# A nanobody against a DUF1488 domain-containing protein

The surface this nanobody covers on its target, a DUF1488 domain-containing protein from Gammaproteobacteria, has two parts. A helical face sets hydrophobic F50, L51 and F53 among acidic E47, E54, E55 and E61, along with R57 and S58. Beside it, an N-terminal loop carrying F3, E4 and D5 leads into a strand of A6, A7 and S8.

Target sequence: MEFEDAASWDDKFSGVKFAAKAAGKRYIFAVSRSALIDFFQTADTKEQAFLNFEENRSRFERLATRRVVEEKLPHDDGPIVITYLICIEYQL

Starting nanobody: QLQLVESGGGLVQAGGSMRLSCAASGTDDLFSMGWHRQAPGKQRELVAKIVANRIWYDDSVKGRFTISRDNTKNTVYLQMNSLKVEDTAVYYCAAVIFTEILKRYWGQGTQVTVSS

Backbone model:
């Protein structure tokens, strides 16, 4: 998968969104604030959530790839959400 | 606009040392800087990066490579010691700027070739 270089905060989901392309399809991922804060046990601020994402971006990208490839998730119109429990299940 | 210029690559014998430099210009809002590499037929992989004041290394380079930053020059360095043939790759500087979003930028890459 080819990950796009931008990542942004989405206030509606309270989390970090990022995206990738594969085989002509674009996949959107959303990492929840609780996954970013509770999984890493850090201060609950937007700035800290971005730090946790950037510090661990390659791990999130690997997890996202596994979800798309192994689960064969078709996503044309909604983000694939990465929650605290998903981080545990996929051994982030 | 942010520009990244890598330098210092080239040919070196196994066991040797090399230092890469990446100078960032066009911003003071660097959030992270680091190095990735891409060997022939492989995907680009993270080698080392600095995020805030924390440093990360890939396991294959721990103890041999050292990343450092000169804030007065907006420059990051990768000191590569005890080089192996397996370290042969194009090395890309990466920088992340945080304004309203996180945006990652790439240099053009510099070839490092380790001969036996």
């Amino acid at each position: 998968m080819e990950f796009e270089d931008a990542a942004s905060w989405d206030d509606k989901f309270s989390g970090v969104k990022f995206a990738a392309k594969a085989a002509g399809k674009r996949y959107i991922f959303a990492v929840s604030r609780s996954a970013l804060i509770d999984f890493f046990q850090t201060a609950d601020t937007k700035e800290q959530a971005f730090l946790n994402f950037e510090e661990n971006r390659s791990r999130f990208e690997r997890l996202a790839t596994r979800r798309v490839v192994e689960e064969k998730l078709p996503h044309d119109d909604g983000p694939i959400v990465i929650t605290y429990l998903i981080c545990i299940e996929y051994q982030l | 606009q942010l520009q990244l210029v890598e330098s210092g690559g080239g040919l070196v014998q196994a066991g040797g040392s090399m230092r890469l430099s990446c100078a960032a210009s066009g911003t003071d809002d660097l959030f992270s800087m680091g190095w990735h590499r891409q060997a022939p037929g492989k995907q680009r992989e993270l080698v080392a990066k600095i995020v805030a004041n924390r440093i990360w290394y890939d396991d294959s380079v721990k103890g041999r490579f050292t990343i450092s930053r000169d804030n007065t020059k907006n420059t990051v360095y990768l000191q590569m010691n005890s080089l192996k043939v397996e370290d042969t790759a194009v090395y890309y500087c990466a920088a992340v700027i945080f304004t309203e979003i996180l945006k990652r930028y790439w240099g053009q890459g510099t070839q490092v070739t380790v001969s036996s």

Residues are numbered sequentially along each chain, with no antibody numbering scheme. All structures here are computed, and every verdict on binding comes from a prediction rather than a measurement.

At the start, the binder's CDR1 and CDR2 loops lie on the helical face: S32 and K49 make polar contacts with target E54, and binder R54 forms a salt bridge with target E55. CDR3 spans both parts, while framework residue W106 hydrogen-bonds to target D5. Each design mutates the running best, initially this starting nanobody, and is compared with it.

## CDR3 between the helical face and the N-terminal loop

The first design, V96A, shortens a CDR3 valine that rests against target E54. The mutation is predicted to be severely damaging, and the model finds no reliable placement for the binder. The valine's extra methyl groups may support the contact or the loop's shape in this particular sequence.

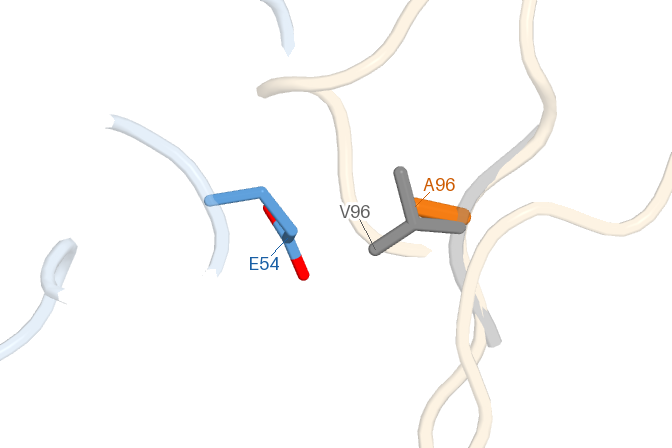
V96A beside target E54, laid onto the earlier design's pose, with the old side chain gray, the new one orange and the target blue. Only one of the repeated predictions is pictured each time, with dashes for its possible hydrogen bonds; the description keeps to bonds found in a majority of the models.

F98M+R104D alters two CDR3 residues. Binder F98 lies against target F50, while R104 makes a backbone hydrogen bond with target D5 and salt bridges with D5 and E61, close to the like-charged R57. This pair is also predicted to be highly damaging, leaving no trustworthy complex. An aspartate facing acidic residues would plausibly be repelled, though the methionine's share is unknown.

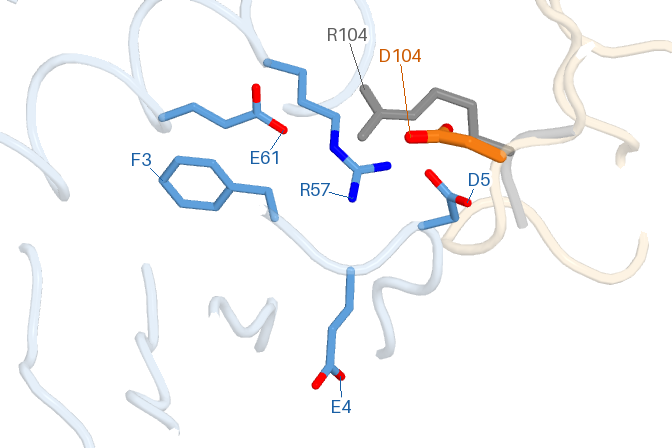
R104D laid onto the earlier design's pose, near target D5, R57 and E61.

F98L+K103R replaces the same phenylalanine on target F50, along with a CDR3 lysine that leans on target A6. The design is predicted to be strongly advantageous and becomes the running best. Binder L98 keeps the contact with F50, and R103 only grazes target D5 and A6. Leucine may fit the hydrophobic patch more comfortably than a ring, but the contacts do not explain so large a gain, and neither mutation can be credited alone.

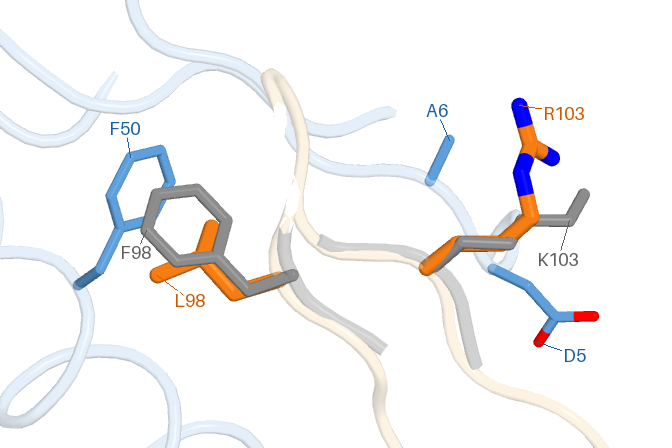
F98L+K103R with target D5, A6 and F50.

## CDR1 and the patch around target F50

In F31W+R104K, the CDR1 phenylalanine covering target F50, L51 and E54 grows, and the arginine bridging target D5 and E61 becomes lysine. Although both mutations are conservative, together they are predicted to be severely damaging. No dependable binding mode emerges. Tryptophan may be too large, or lysine may be unable to reproduce the contacts of arginine's broad guanidinium group.

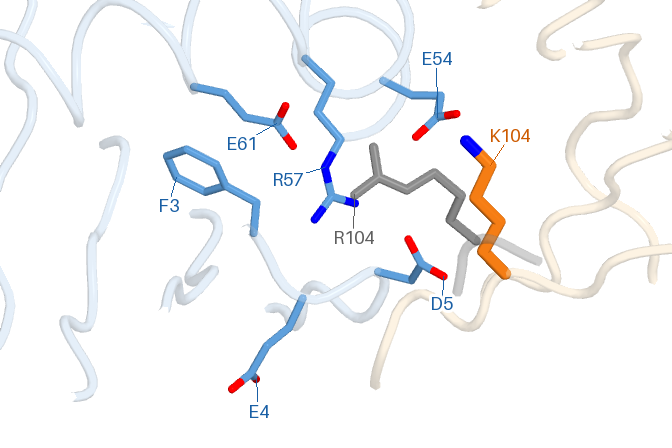
R104K with target D5, E54, R57 and E61.

F31Y adds only a hydroxyl to that ring over target F50, L51 and E54. The addition is predicted to be damaging. Binder Y31 hydrogen-bonds to the backbone of target L51 and still touches L51 and E54, but loses F50. The new polar bond apparently does not repay the loss of contact between aromatic rings.

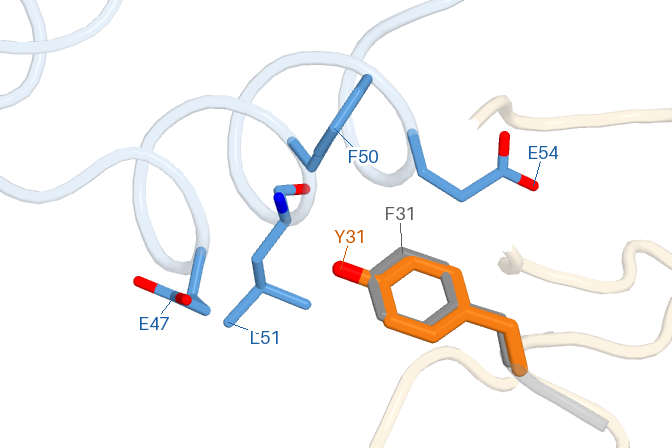
F31Y with target E47, F50, L51 and E54.

V96H+L102F puts rings at two CDR3 positions. Binder V96 sits against target E54, and L102 touches target A7, F50 and F53 while its backbone hydrogen-bonds to that of A7. The prediction is that the pair is very damaging, with no credible docked arrangement. Crowding at either position is a reasonable guess.

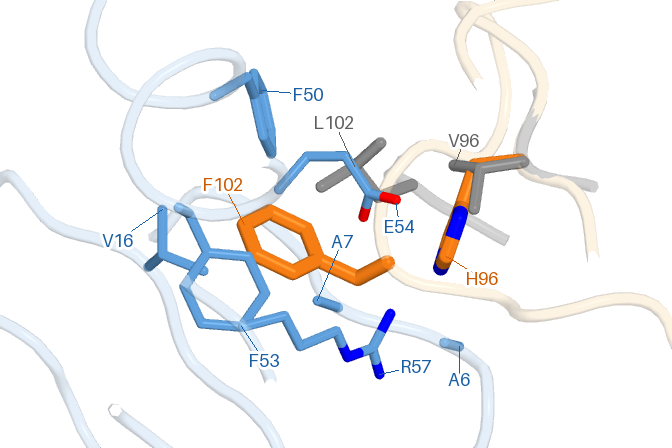
V96H+L102F laid onto the earlier design's pose, among target A7, F50, F53 and E54.

## CDR2, the acidic helical residues and the strand

A52R+I101T changes a CDR2 alanine with no lasting target contact and a CDR3 isoleucine that rests on target S8. The design is predicted to be tolerated, with essentially no change, so it is not carried forward. Binder R52 forms a salt bridge with target E47 and touches L51, while T101 stays on S8. An exposed salt bridge may gain little over contact with water, or the two mutations may offset each other.

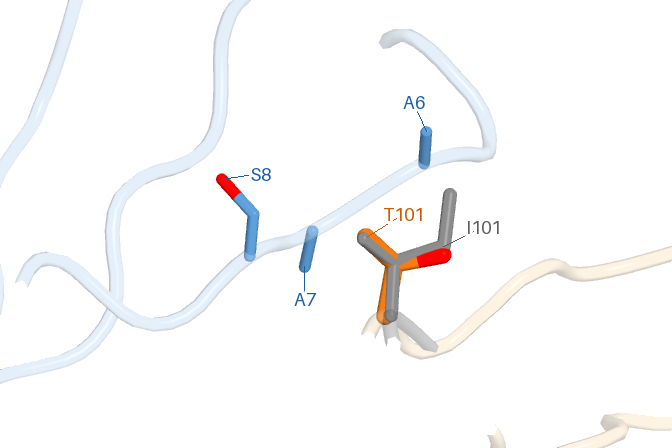
I101T with target A6, A7 and S8.

V96N+R103H places a polar amide where valine meets target E54, and a histidine where arginine brushes target D5 and A6. This combination is predicted to be severely damaging, and the binder cannot be placed with confidence. Partly burying asparagine without suitable hydrogen-bond partners could be costly, although the histidine may contribute too.

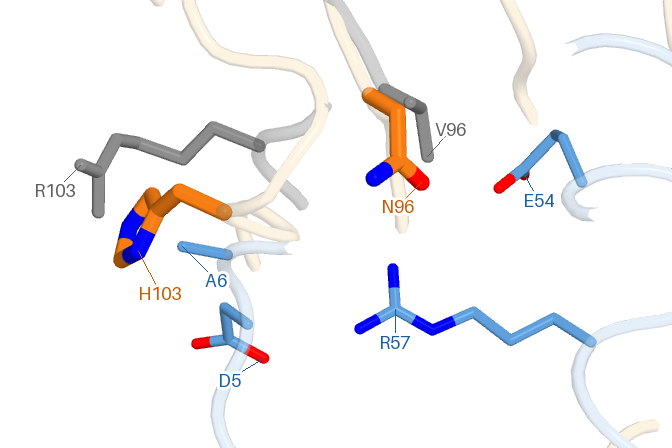
V96N+R103H laid onto the earlier design's pose, with target D5, A6, E54 and R57.

F31D+V51L removes the CDR1 ring from target F50, L51 and E54 and enlarges a CDR2 valine touching target E54 and E55. It too is predicted to be highly damaging and yields no reliable complex. Aspartate is the likelier cause, since it gives up hydrophobic contact and brings negative charge toward target E54.

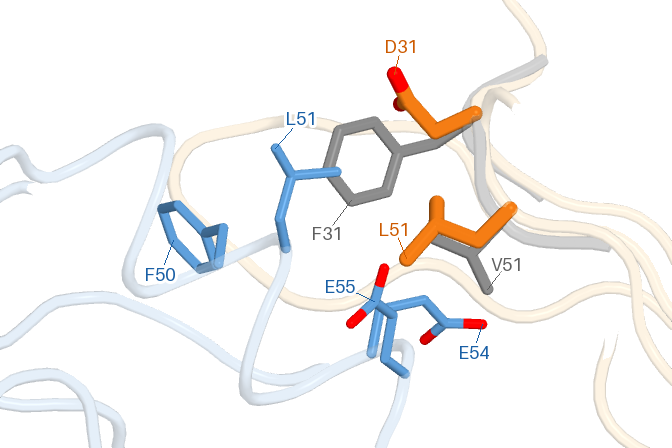
F31D+V51L laid onto the earlier design's pose, with target F50, L51, E54 and E55.

W56V+I101V trims a CDR2 tryptophan that has no consistent target contact, and the isoleucine on target S8. The pair is predicted to be advantageous, and both mutations enter the running best. Binder V56 lightly touches target E55, and V101 sits against target A6 instead of S8. Smaller side chains may let the loops settle better, but their separate effects are unresolved.

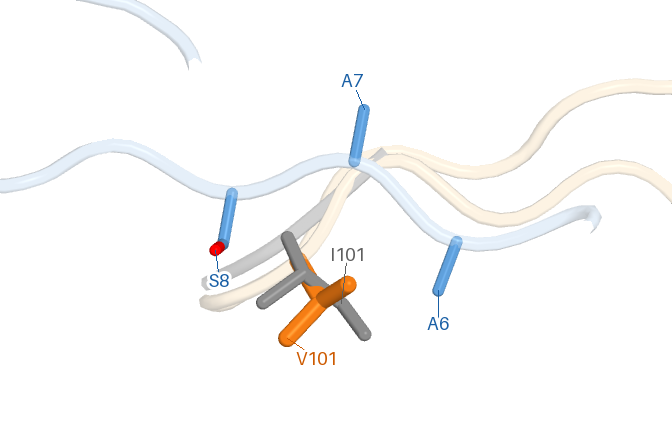
I101V with target A6, A7 and S8.

## Around target E54

S32F+R104Q replaces the CDR1 serine that hydrogen-bonds to target E54 and the arginine paired with target D5 and E61. The result is predicted to be severely damaging, with no convincing placement of the binder. Phenylalanine cannot supply the serine's side-chain hydrogen bond and glutamine cannot form salt bridges, so either loss could be responsible.

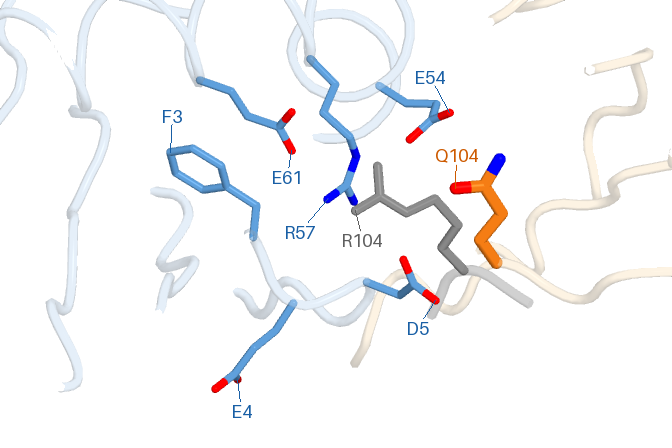
R104Q with target D5, E54, R57 and E61.

V96A again shortens the valine on target E54, now in a binder carrying W56V+F98L+I101V+K103R. Here it is predicted to be advantageous and gives the new running best. Binder A96 hardly reaches E54, but L102 gains a contact with that glutamate. Since the same mutation is predicted to be severely damaging in the starting sequence, its effect depends on the other positions. Perhaps the altered CDR3 can use the freed space where the original loop cannot.

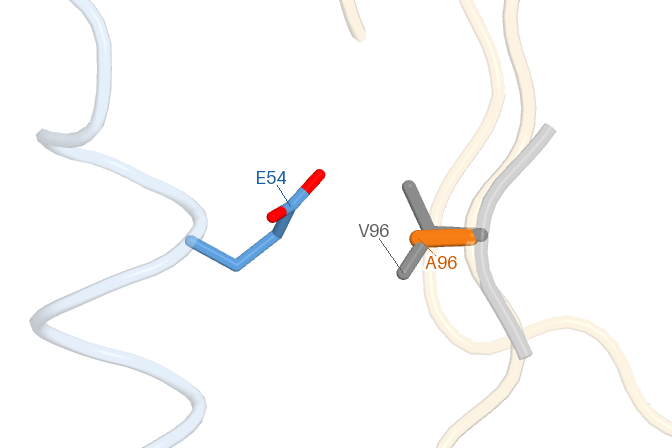
V96A with target E54.

L102V shortens the leucine that now touches target A7, F50, F53 and E54. This mutation is predicted to be damaging. Binder V102 retains the backbone hydrogen bond to A7 but packs only against F50, and neighboring V101 shifts from target A6 to S8. Valine seems to lack the reach to span both strand and helix.

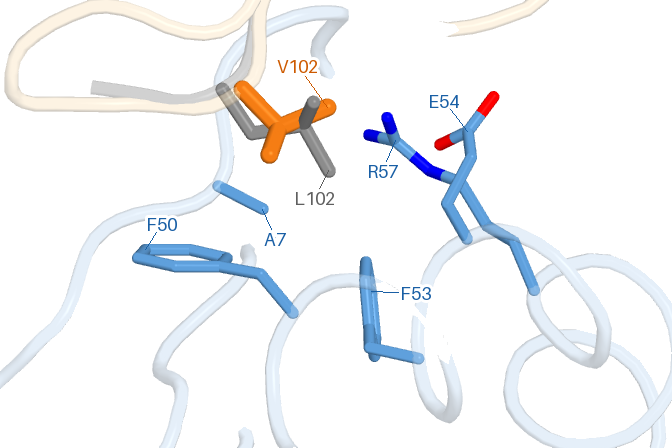
L102V with target A7, F50, F53 and E54.

V51L+V56T changes two CDR2 valines, the first against target E54 and E55, the second by now against E55. The pair is predicted to be tolerated but neutral, and the running best stays. The binder's new leucine adds a contact with target L51, whereas T56 only skims target E55, and binder K49 and R54 stop packing against that residue. Gains and losses may cancel. The result also strengthens the suspicion that aspartate drives the outcome of F31D+V51L.

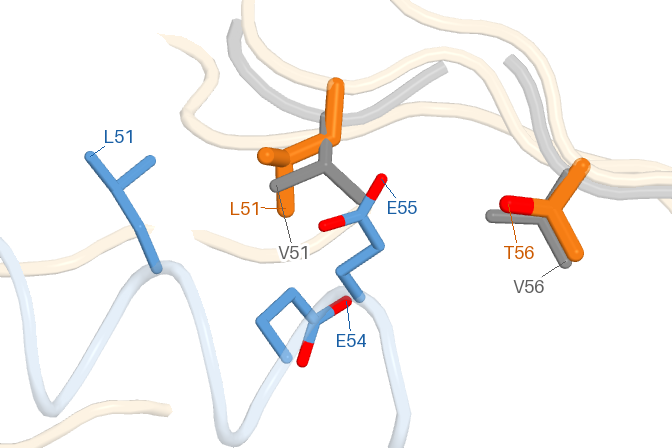
V51L+V56T with target L51, E54 and E55.

## CDR3 along the strand and target F50

V101H+R103W introduces rings in place of the valine on target A6 and the arginine that grazes target D5 and A6. Together they are predicted to be damaging. Binder H101 hydrogen-bonds to target S8 and W103 lies against A6, so the contacts offer no clear explanation. Extra bulk or the loss of positive charge near an acidic surface could be the cost.

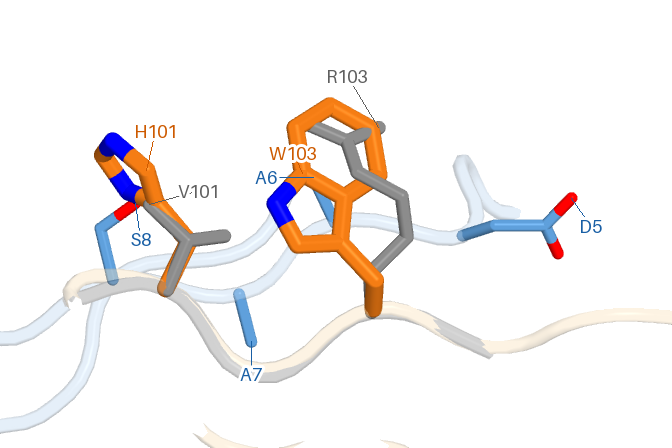
V101H+R103W with target D5, A6, A7 and S8.

L98I+V101T moves the branch point of the side chain on target F50 and makes the one on target A6 polar. Though size barely changes, the design is predicted to be damaging. Binder I98 still meets F50, while T101 touches target S8 instead of A6. Threonine at 101 is tolerated alongside A52R, which casts some suspicion on I98, but that earlier comparison is against isoleucine at 101, so giving up valine may also matter.

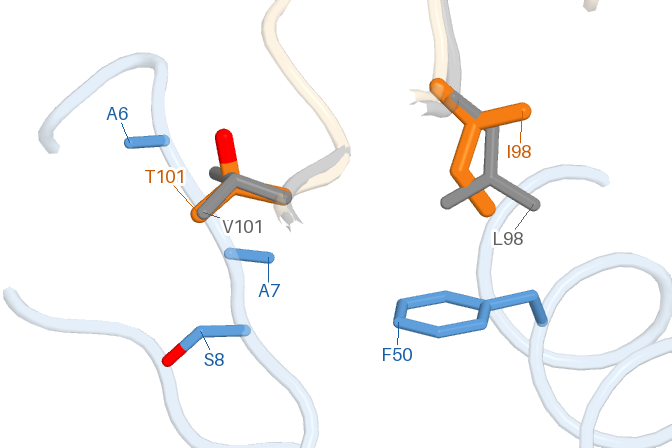
L98I+V101T with target A6, S8 and F50.

L102Y puts a phenol ring where leucine contacts target A7, F50, F53 and E54. It is predicted to be strongly damaging. Binder Y102 keeps the backbone bond and most of the packing, and adds hydrogen bonds to target E54 and R57. However, it loses target F53, and binder V101 comes off target A6. The site probably depends on a close hydrophobic fit that added polar bonds cannot replace.

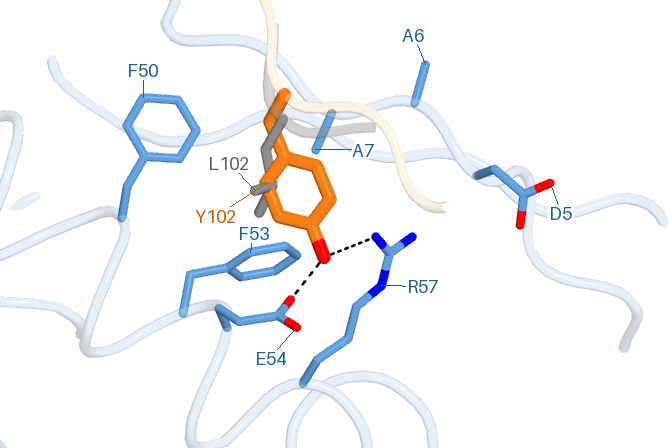
L102Y with target A7, F50, F53, E54 and R57.

## The whole interface

The best design overall carries W56V+V96A+F98L+I101V+K103R. Relative to the start, this set is predicted to be strongly advantageous. The interface is modelled with confidence and also includes binder framework residue L46 against target S58.

Final nanobody: QLQLVESGGGLVQAGGSMRLSCAASGTDDLFSMGWHRQAPGKQRELVAKIVANRIVYDDSVKGRFTISRDNTKNTVYLQMNSLKVEDTAVYYCAAAILTEVLRRYWGQGTQVTVSS

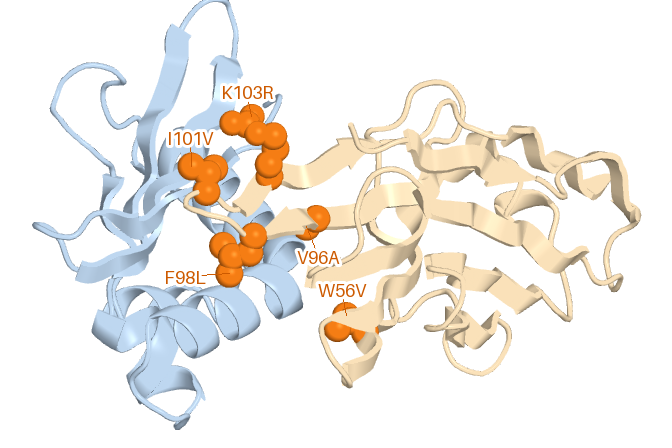
The whole final complex, with the target pale blue, the binder pale orange and the side chains that differ from the start as orange spheres.

The predictions favor a binder that covers the hydrophobic patch around target F50 with phenylalanine at 31 and leucine at 102, both preferences supported by single mutations. Leucine at 98, valines at 56 and 101, and arginine at 103 are favored too, though only on the evidence of paired mutations. Binder position 96 appears to need a small nonpolar residue, with the choice of alanine or valine depending on the surrounding sequence.

Around that patch, the favored design meets target E54 and E55 with binder S32, K49 and R54, and target D5 and E61 with R104, while the CDR3 backbone bonds to target D5 and A7. Every design replacing R104 is predicted to be severely damaging, although each carries a second mutation. The predictions argue against a more polar residue at 31, a shorter or aromatic one at 102, and added bulk along the strand. Above all, they disfavor trading hydrophobic fit for an extra hydrogen bond.